# Mutating a minibinder against a bacterial luciferase-like domain-containing protein

The target is a bacterial luciferase-like domain-containing protein.

Target sequence: MHYGVCIFPTDYSIRIDELARAAEERGFESLFVTEHTHIPASRRTPFPGGTELPREYSHTLDPFVALTAAAAVTRTLKVGTGICLVIEHDPITLAKQVASLDVLSGGRFLFGIGGGWNAEEMENHGTAFKTRFRLLRERVLAMKEIWTKDAAAFHGHAAAGRGLLRRLVPARARGGRDPSGARRPRGPRGARRA

Starting binder: MPRITITYTDDDDDDDDDDDDDNIRRAFQLAFDLIRPVASEDDPEAHIDARSFTEGGRRQVILKIRGPKQLLYIFMNYN

Here is the predicted structure of the unmutated complex.
Amino acid sequence: MHYGVCIFPTDYSIRIDELARAAEERGFESLFVTEHTHIPASRRTPFPGGTELPREYSHTLDPFVALTAAAAVTRTLKVGTGICLVIEHDPITLAKQVASLDVLSGGRFLFGIGGGWNAEEMENHGTAFKTRFRLLRERVLAMKEIWTKDAAAFHGHAAAGRGLLRRLVPARARGGRDPSGARRPRGPRGARRA
Amino acid sequence: MPRITITYTDDDDDDDDDDDDDNIRRAFQLAFDLIRPVASEDDPEAHIDARSFTEGGRRQVILKIRGPKQLLYIFMNYN
Repeated sequence: MHYGVCIFPTDYSIRIDELARAAEERGFESLFVTEHTHIPASRRTPFPGGTELPREYSHTLDPFVALTAAAAVTRTLKVGTGICLVIEHDPITLAKQVASLDVLSGGRFLFGIGGGWNAEEMENHGTAFKTRFRLLRERVLAMKEIWTKDAAAFHGHAAAGRGLLRRLVPARARGGRDPSGARRPRGPRGARRA
Repeated sequence: MPRITITYTDDDDDDDDDDDDDNIRRAFQLAFDLIRPVASEDDPEAHIDARSFTEGGRRQVILKIRGPKQLLYIFMNYN
């Protein structure tokens, strides 16, 4: 049994490097950060949490910048995305970010991925909502190709590519529930207690 | 010491497993240790909304912790 922590890191929250050190010192296994690239003004897609969108959603730091800061000040803490919106990223640039963080963390990076819930957010990146899971699969496969070729061309830094491939983690596997606030529609089955 | 309000929801009210109670107590202790401000008082906005439920045959606990500056979750991870 281990415990993890997930945060919406913002410009006004506890510093992510301070939280990372505190979590490691207290015996947490992992630290995850959430992602939204932006919150569209239109708000056509309702928040799955039911009511008001928490303020943090529009203030979150870039997850790769935040996790690099967290990894740099820790030795054993696993750091991860809970979750990365792969369908909102160019796969060539994302593949480099992921590989770089994997190297810098010494293999402690957990690449959590998912399809997201905000149709307007991903449409602003050129992704149609209906295609999100197919595109996710295609981009993951493309990144695996890029990592393999980059490792070979780089000269024998195959460890970065291998380390990454072992750490692709579906959102559900990171502790059962997605703690990012993107709730599944299994909501409160009437005030249940277990 | 800031004021901390706790709301606890348990999806399985006939489960008296002592190991589960110890895990929940440890999760709360980790939450208090992680967010305790030094000598801070009269901050009534720190809330812990704890939920426990069964998923995949295993008891899960998620603590949603909302303070004036942070929104974070503590969760259990089984081997």

Every structure and binding effect described here is computed, and none is measured.

1. What happens when the starting binder, our first parent, takes Phe53→Asn + Glu55→Pro + Arg66→Ile? Prediction: affinity is far lower, and the variant cannot be placed reliably on the target. In the parent's strand 2, Phe53 grazes target Arg177 and Glu55 forms a salt bridge with target Arg172, while Arg66 in strand 3 pairs with target Glu56. Lost charges could matter, as could proline's poor fit in a strand, but these effects are not separated.

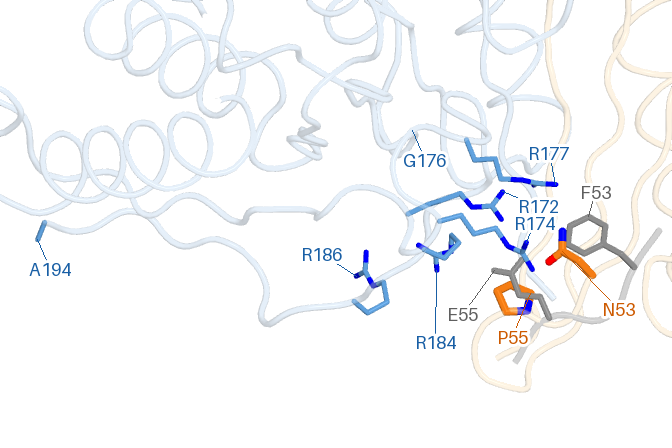
Binder Glu55→Pro + Phe53→Asn near target Arg172 and Arg177, with old side chains gray, new ones orange and target residues blue. Here and below, any dashes link polar atoms that lie close in one sampled model; some don't hold up in repeat predictions, and the text doesn't count them.

2. What about Glu55→Asp, which shortens the side chain and keeps its charge? Prediction: affinity is essentially unchanged, and the parent stays. The salt bridge to target Arg172 gives way to contact with target Arg184, so that particular bridge seems dispensable.

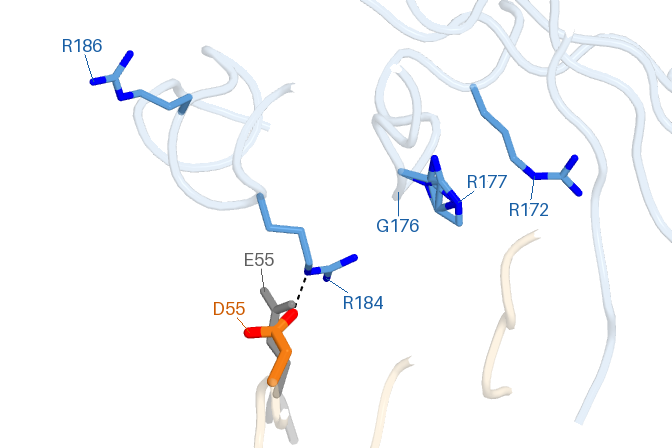
Binder Glu55→Asp beside target Arg172 and Arg184.

3. How does Ser52→Thr + Phe75→Leu fare? Prediction: the effect is strongly negative, leaving no dependable binding mode. The parent's Ser52, in strand 2, makes no lasting target contact. Its Phe75, in strand 4, hydrogen-bonds backbone to backbone with target Gly4 and rests against target Gly4, Val5 and Phe32, making that mutation the likelier cause.

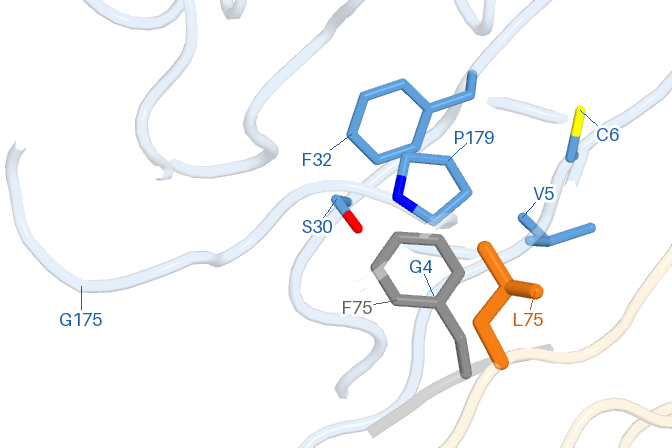
Binder Phe75→Leu with target Gly4, Val5 and Phe32.

4. What follows from Lys69→Glu + Tyr73→Trp? Prediction: the pair greatly destabilizes the complex, whose arrangement becomes uncertain. Binder loop residue Lys69 only brushes target Thr10, Tyr12 and Ser13, whereas Tyr73 in strand 4 pairs with the backbone of target Cys6 and contacts target Phe8 and Pro179. Tryptophan may be too bulky there, though the charge reversal could also contribute.

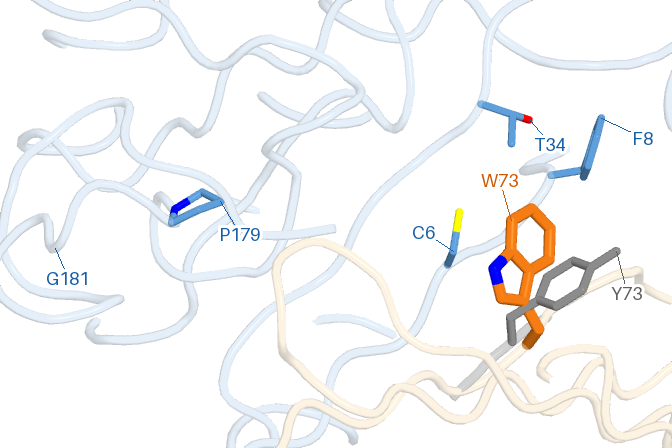
Binder Tyr73→Trp near target Cys6, Phe8 and Pro179.

5. What does Phe75→Leu do alone? Prediction: affinity decreases sharply, again without a reliable placement. This mutation is therefore enough to account for variant 3. Leucine is hydrophobic too, so the target surface at Gly4, Val5 and Phe32 seems sensitive to side-chain shape.

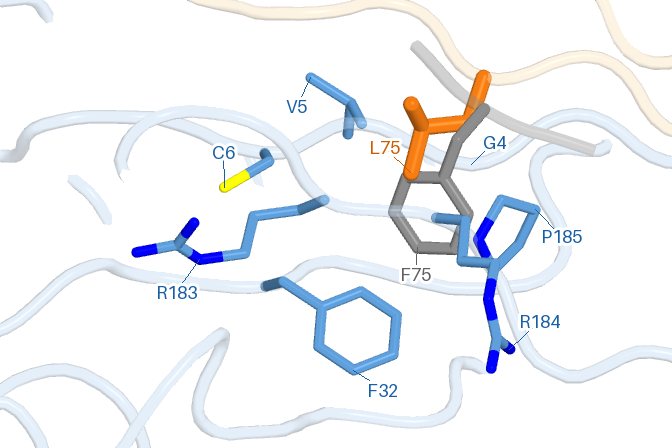
Binder Phe75→Leu among target Gly4, Val5, Cys6 and Phe32.

6. How does strand 4 respond to Ile74→Val + Asn77→Tyr? Prediction: affinity is higher, and this variant becomes the parent. The binder shifts, and Val74 touches target Val5 as well as Phe28. Tyr77 keeps asparagine's hydrogen bonds to target His2 and Glu29, adds one to target Ser30, and lies against target His2, Tyr3 and Glu29. Binder Leu34 and Asn79 also reach target Val5 and His2, respectively. A ring tipped with a hydroxyl plausibly suits this partly polar patch, but neither mutation is tested alone.

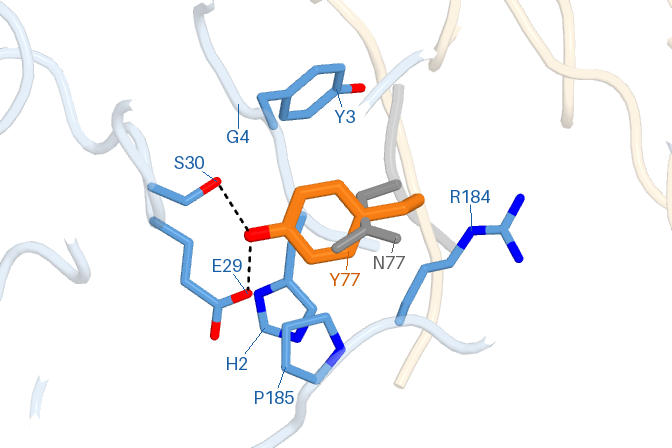
Binder Asn77→Tyr beside target His2, Tyr3, Glu29 and Ser30.

7. Where does Arg66→Thr + Leu72→Asn + Tyr78→Ile lead? Prediction: the combination is highly unfavorable, and no trustworthy complex emerges. In the parent, Arg66 bridges to target Glu56, Leu72 in strand 4 meets target Ile7, and loop residue Tyr78 leans on target Met1. Removing a charge pair or making a hydrophobic contact polar could each be costly.

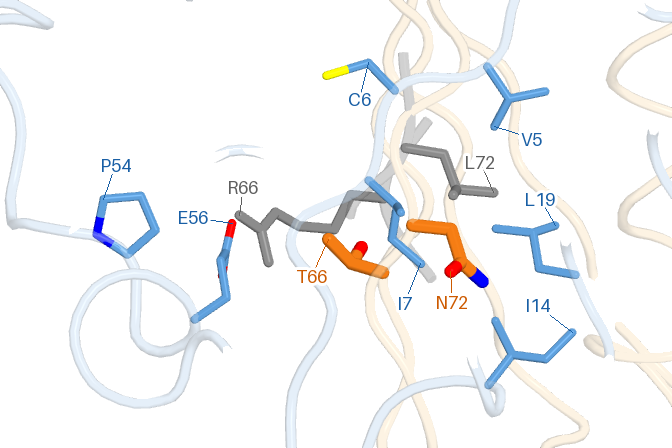
Binder Leu72→Asn + Arg66→Thr near target Ile7 and Glu56.

8. What should we expect from Lys69→Tyr + Val74→Ile + Tyr78→Pro? Prediction: the effect is negative. Binder position 69 still skims target Tyr12 and Ser13, and position 74 still meets target Val5 and Phe28. Pro78 only grazes target Met1 and His2, while a shift brings binder Pro37 against target Arg26. These contacts do not single out a cause.

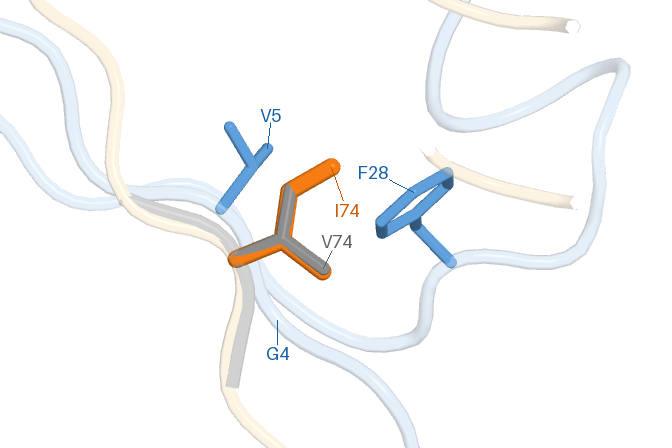
Binder Val74→Ile with target Val5 and Phe28.

9. Does Asn23→Gln + Phe75→Tyr change anything? Prediction: affinity is lower. Gln23, in the binder's helix, preserves the contact with target Met1 and the backbone hydrogen bond to target Tyr3, and Tyr75 keeps phenylalanine's partners. The contacts leave the loss unexplained, though an added hydroxyl may sit poorly on a nonpolar surface.

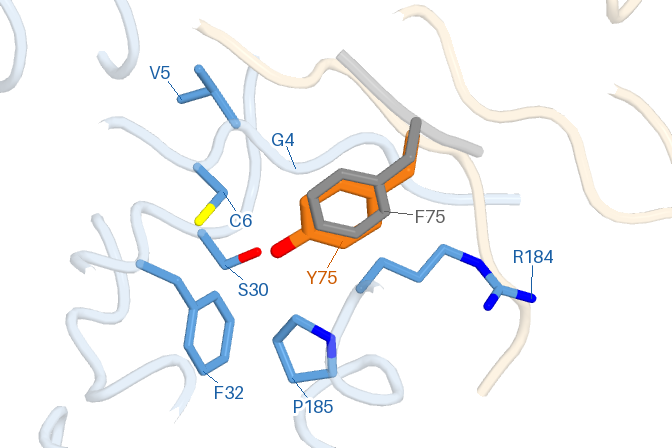
Binder Phe75→Tyr near target Gly4, Val5 and Phe32.

10. What comes of the neighboring mutations Phe75→Ile + Met76→His? Prediction: they strongly destabilize the complex, and the binder's position is unresolved. The parent's Met76 lies against target Met1 and Tyr3, where histidine would be more polar and less flexible. Isoleucine also removes the ring at binder position 75, as leucine does, which might suffice.

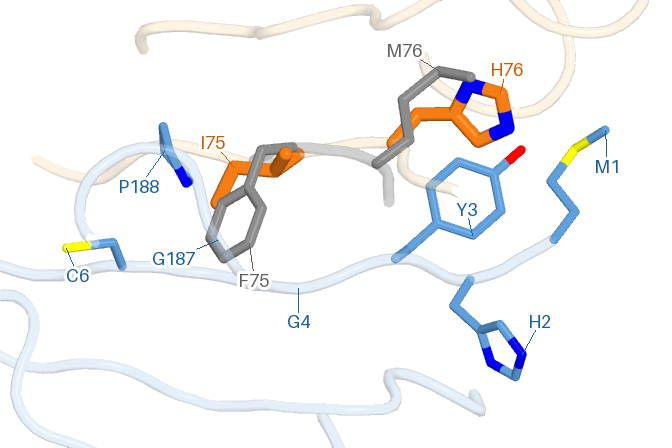
Binder Phe75→Ile + Met76→His beside target Met1, Tyr3 and Gly4.

11. How about Phe53→Asp + Tyr77→Trp? Prediction: affinity decreases greatly. Binder position 53 has no persistent target contact before or after. Trp77 keeps the backbone pairing and packing but loses the hydrogen bonds to target Glu29 and Ser30. The binder also moves: its Asn23 releases target Met1 and Tyr3, and its Arg26 trades target Tyr3 for Met1. The missing hydroxyl may matter, although Asp53 could also weaken the binder's own strand.

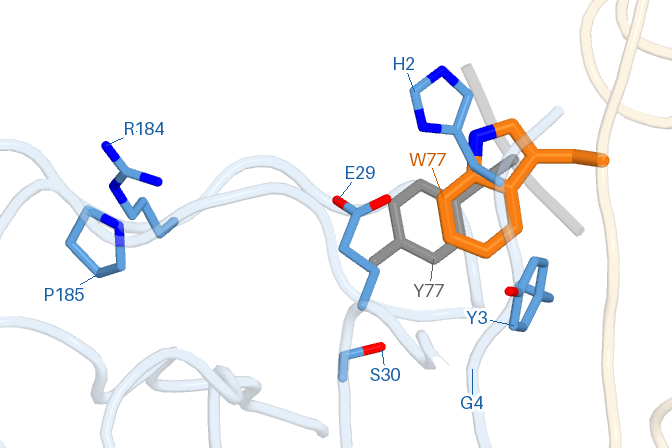
Binder Tyr77→Trp with target His2, Glu29 and Ser30.

12. What is the effect of Leu71→Ile + Tyr73→Phe in strand 4? Prediction: it is roughly neutral, and the parent is retained. Both positions keep their backbone pairing, and Phe73 still contacts target Phe8, suggesting the hydroxyl is unnecessary. Ile71 stays against target Glu56 but loses its packing with target Phe8. Binder Arg66 loses its salt bridge, while binder Pro37 gains contact with target Arg26.

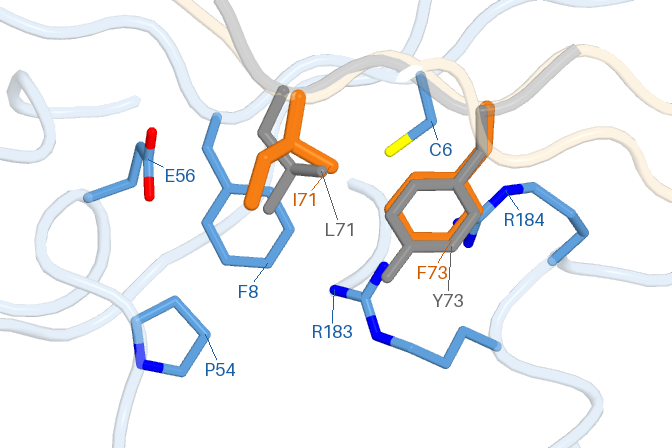
Binder Tyr73→Phe + Leu71→Ile near target Cys6, Phe8 and Glu56.

13. What does Met76→Phe bring? Prediction: the mutation is unfavorable. The ring still touches target Met1 and Tyr3, but binder Asn23 and Arg26 lose the same contacts as in variant 11. A rigid ring may displace the helix where flexible methionine accommodates it.

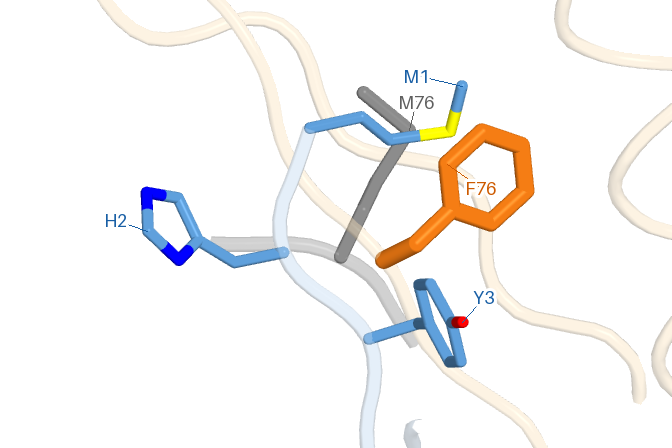
Binder Met76→Phe beside target Met1, His2 and Tyr3.

14. And Phe75→Asn? Prediction: affinity decreases. Asn75 holds on to target Gly4 but no longer reaches target Val5 or Phe32, and the helix contacts rearrange as in variant 13. A small polar side chain probably covers this surface poorly. The contacts do not explain why leucine, in the earlier parent, costs even more.

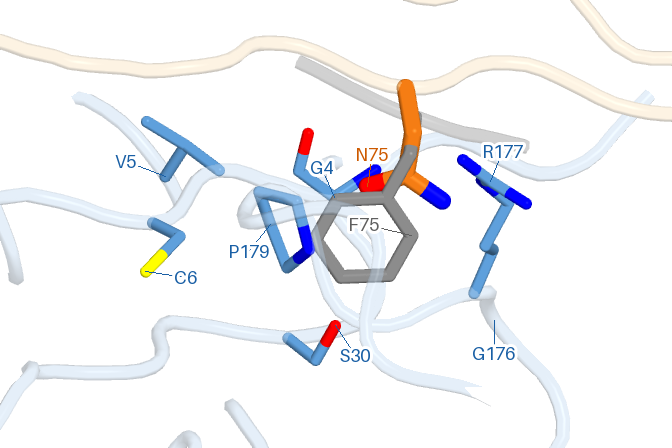
Binder Phe75→Asn with target Gly4, Val5 and Cys6.

15. How does Gln70→Ser, in the loop before strand 4, turn out? Prediction: it stabilizes the complex and is carried into the new parent. Ser70 keeps the hydrogen bond to the backbone of target Ile14 while giving up glutamine's packing against that residue. The binder shifts, so perhaps the shorter side chain lets it settle more comfortably.

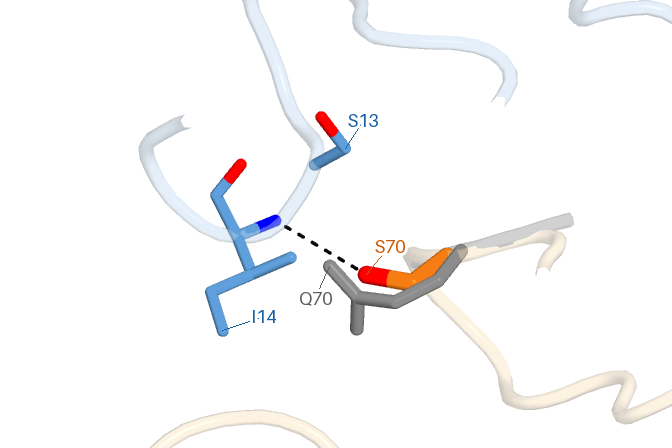
Binder Gln70→Ser near target Ser13 and Ile14.

16. What happens with Tyr78→Pro by itself? Prediction: affinity stays about level, and the parent keeps tyrosine. Contact with target Met1 dwindles to a light touch on Met1 and His2, and binder Leu34 leaves target Leu19. The loss in variant 8 may thus involve its other mutations, although the parents differ.

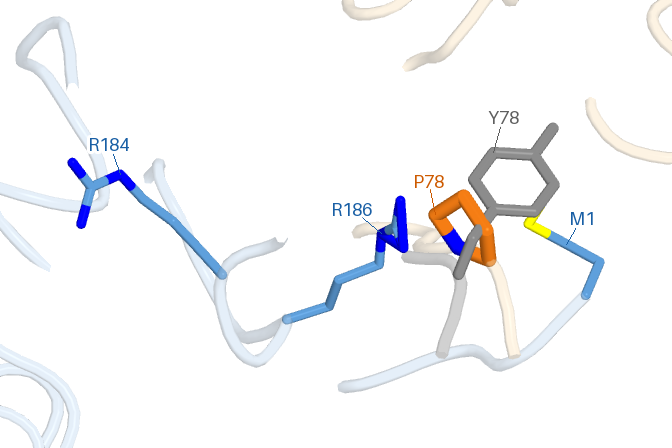
Binder Tyr78→Pro with target Met1, Arg184 and Arg186.

17. What results from Pro37→Val + Phe53→Trp + Gln60→Tyr? Prediction: the effect is positive, and all three are kept. In the helix, Val37 rests on target Ala22, whereas proline only brushes target Arg26. Trp53 gains contact with target Arg177, and position 60 in strand 3 remains without a steady partner. As the binder shifts, its Asp33 loses a backbone hydrogen bond to target Arg26, and its Leu34 leaves target Leu19 and Ala22. Removing a helical proline or laying a broad ring against arginine could help, but the credit cannot be divided.

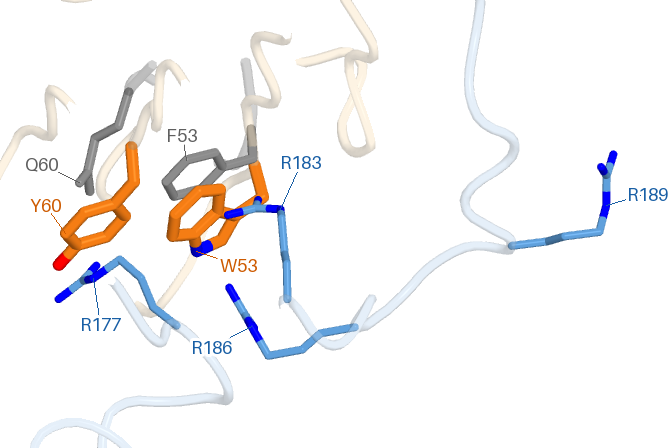
Binder Phe53→Trp + Gln60→Tyr with target Arg177, Arg183 and Arg186.

Variant 17 is the best design overall, with far higher predicted affinity than the start and a confidently modelled interface. It carries Pro37→Val + Phe53→Trp + Gln60→Tyr + Gln70→Ser + Ile74→Val + Asn77→Tyr.

Final binder: MPRITITYTDDDDDDDDDDDDDNIRRAFQLAFDLIRVVASEDDPEAHIDARSWTEGGRRYVILKIRGPKSLLYVFMYYN

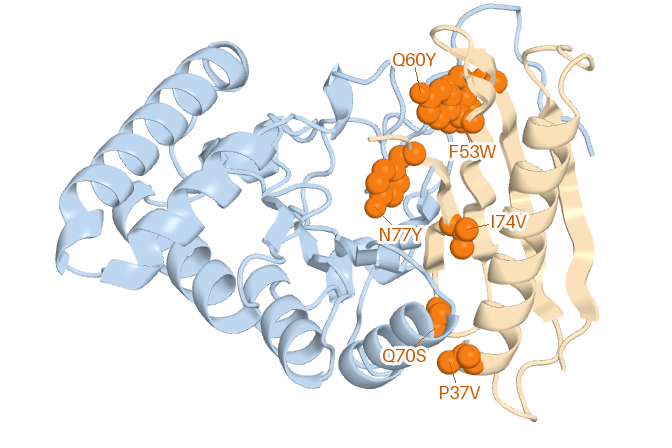
The whole final complex, with the target pale blue, the binder pale orange and side chains that differ from the start as orange spheres.

What, then, does this target want? The predictions favor a binder strand whose positions 71, 73, 75 and 77 pair with the backbones of target Phe8, Cys6, Gly4 and His2. Alongside it, the binder's helix covers target Tyr3 and Phe28 through residues including Asn23, Leu30 and Leu34.

Single mutations give the clearest preferences: phenylalanine at binder position 75, flexible methionine at 76 and a small hydrogen-bonding serine at 70. Combined mutations support valine at 74 with tyrosine at 77, and valine at 37 with tryptophan at 53 and tyrosine at 60. They also suggest, less firmly, keeping a hydrophobic Leu72. The binder tolerates Asp55, Pro78, and Ile71 together with Phe73.

The predictions argue most clearly against replacing binder Phe75 or putting phenylalanine at 76. Tryptophan at 73 or 77 and proline at 55 also deserve caution, though each appears only alongside other mutations.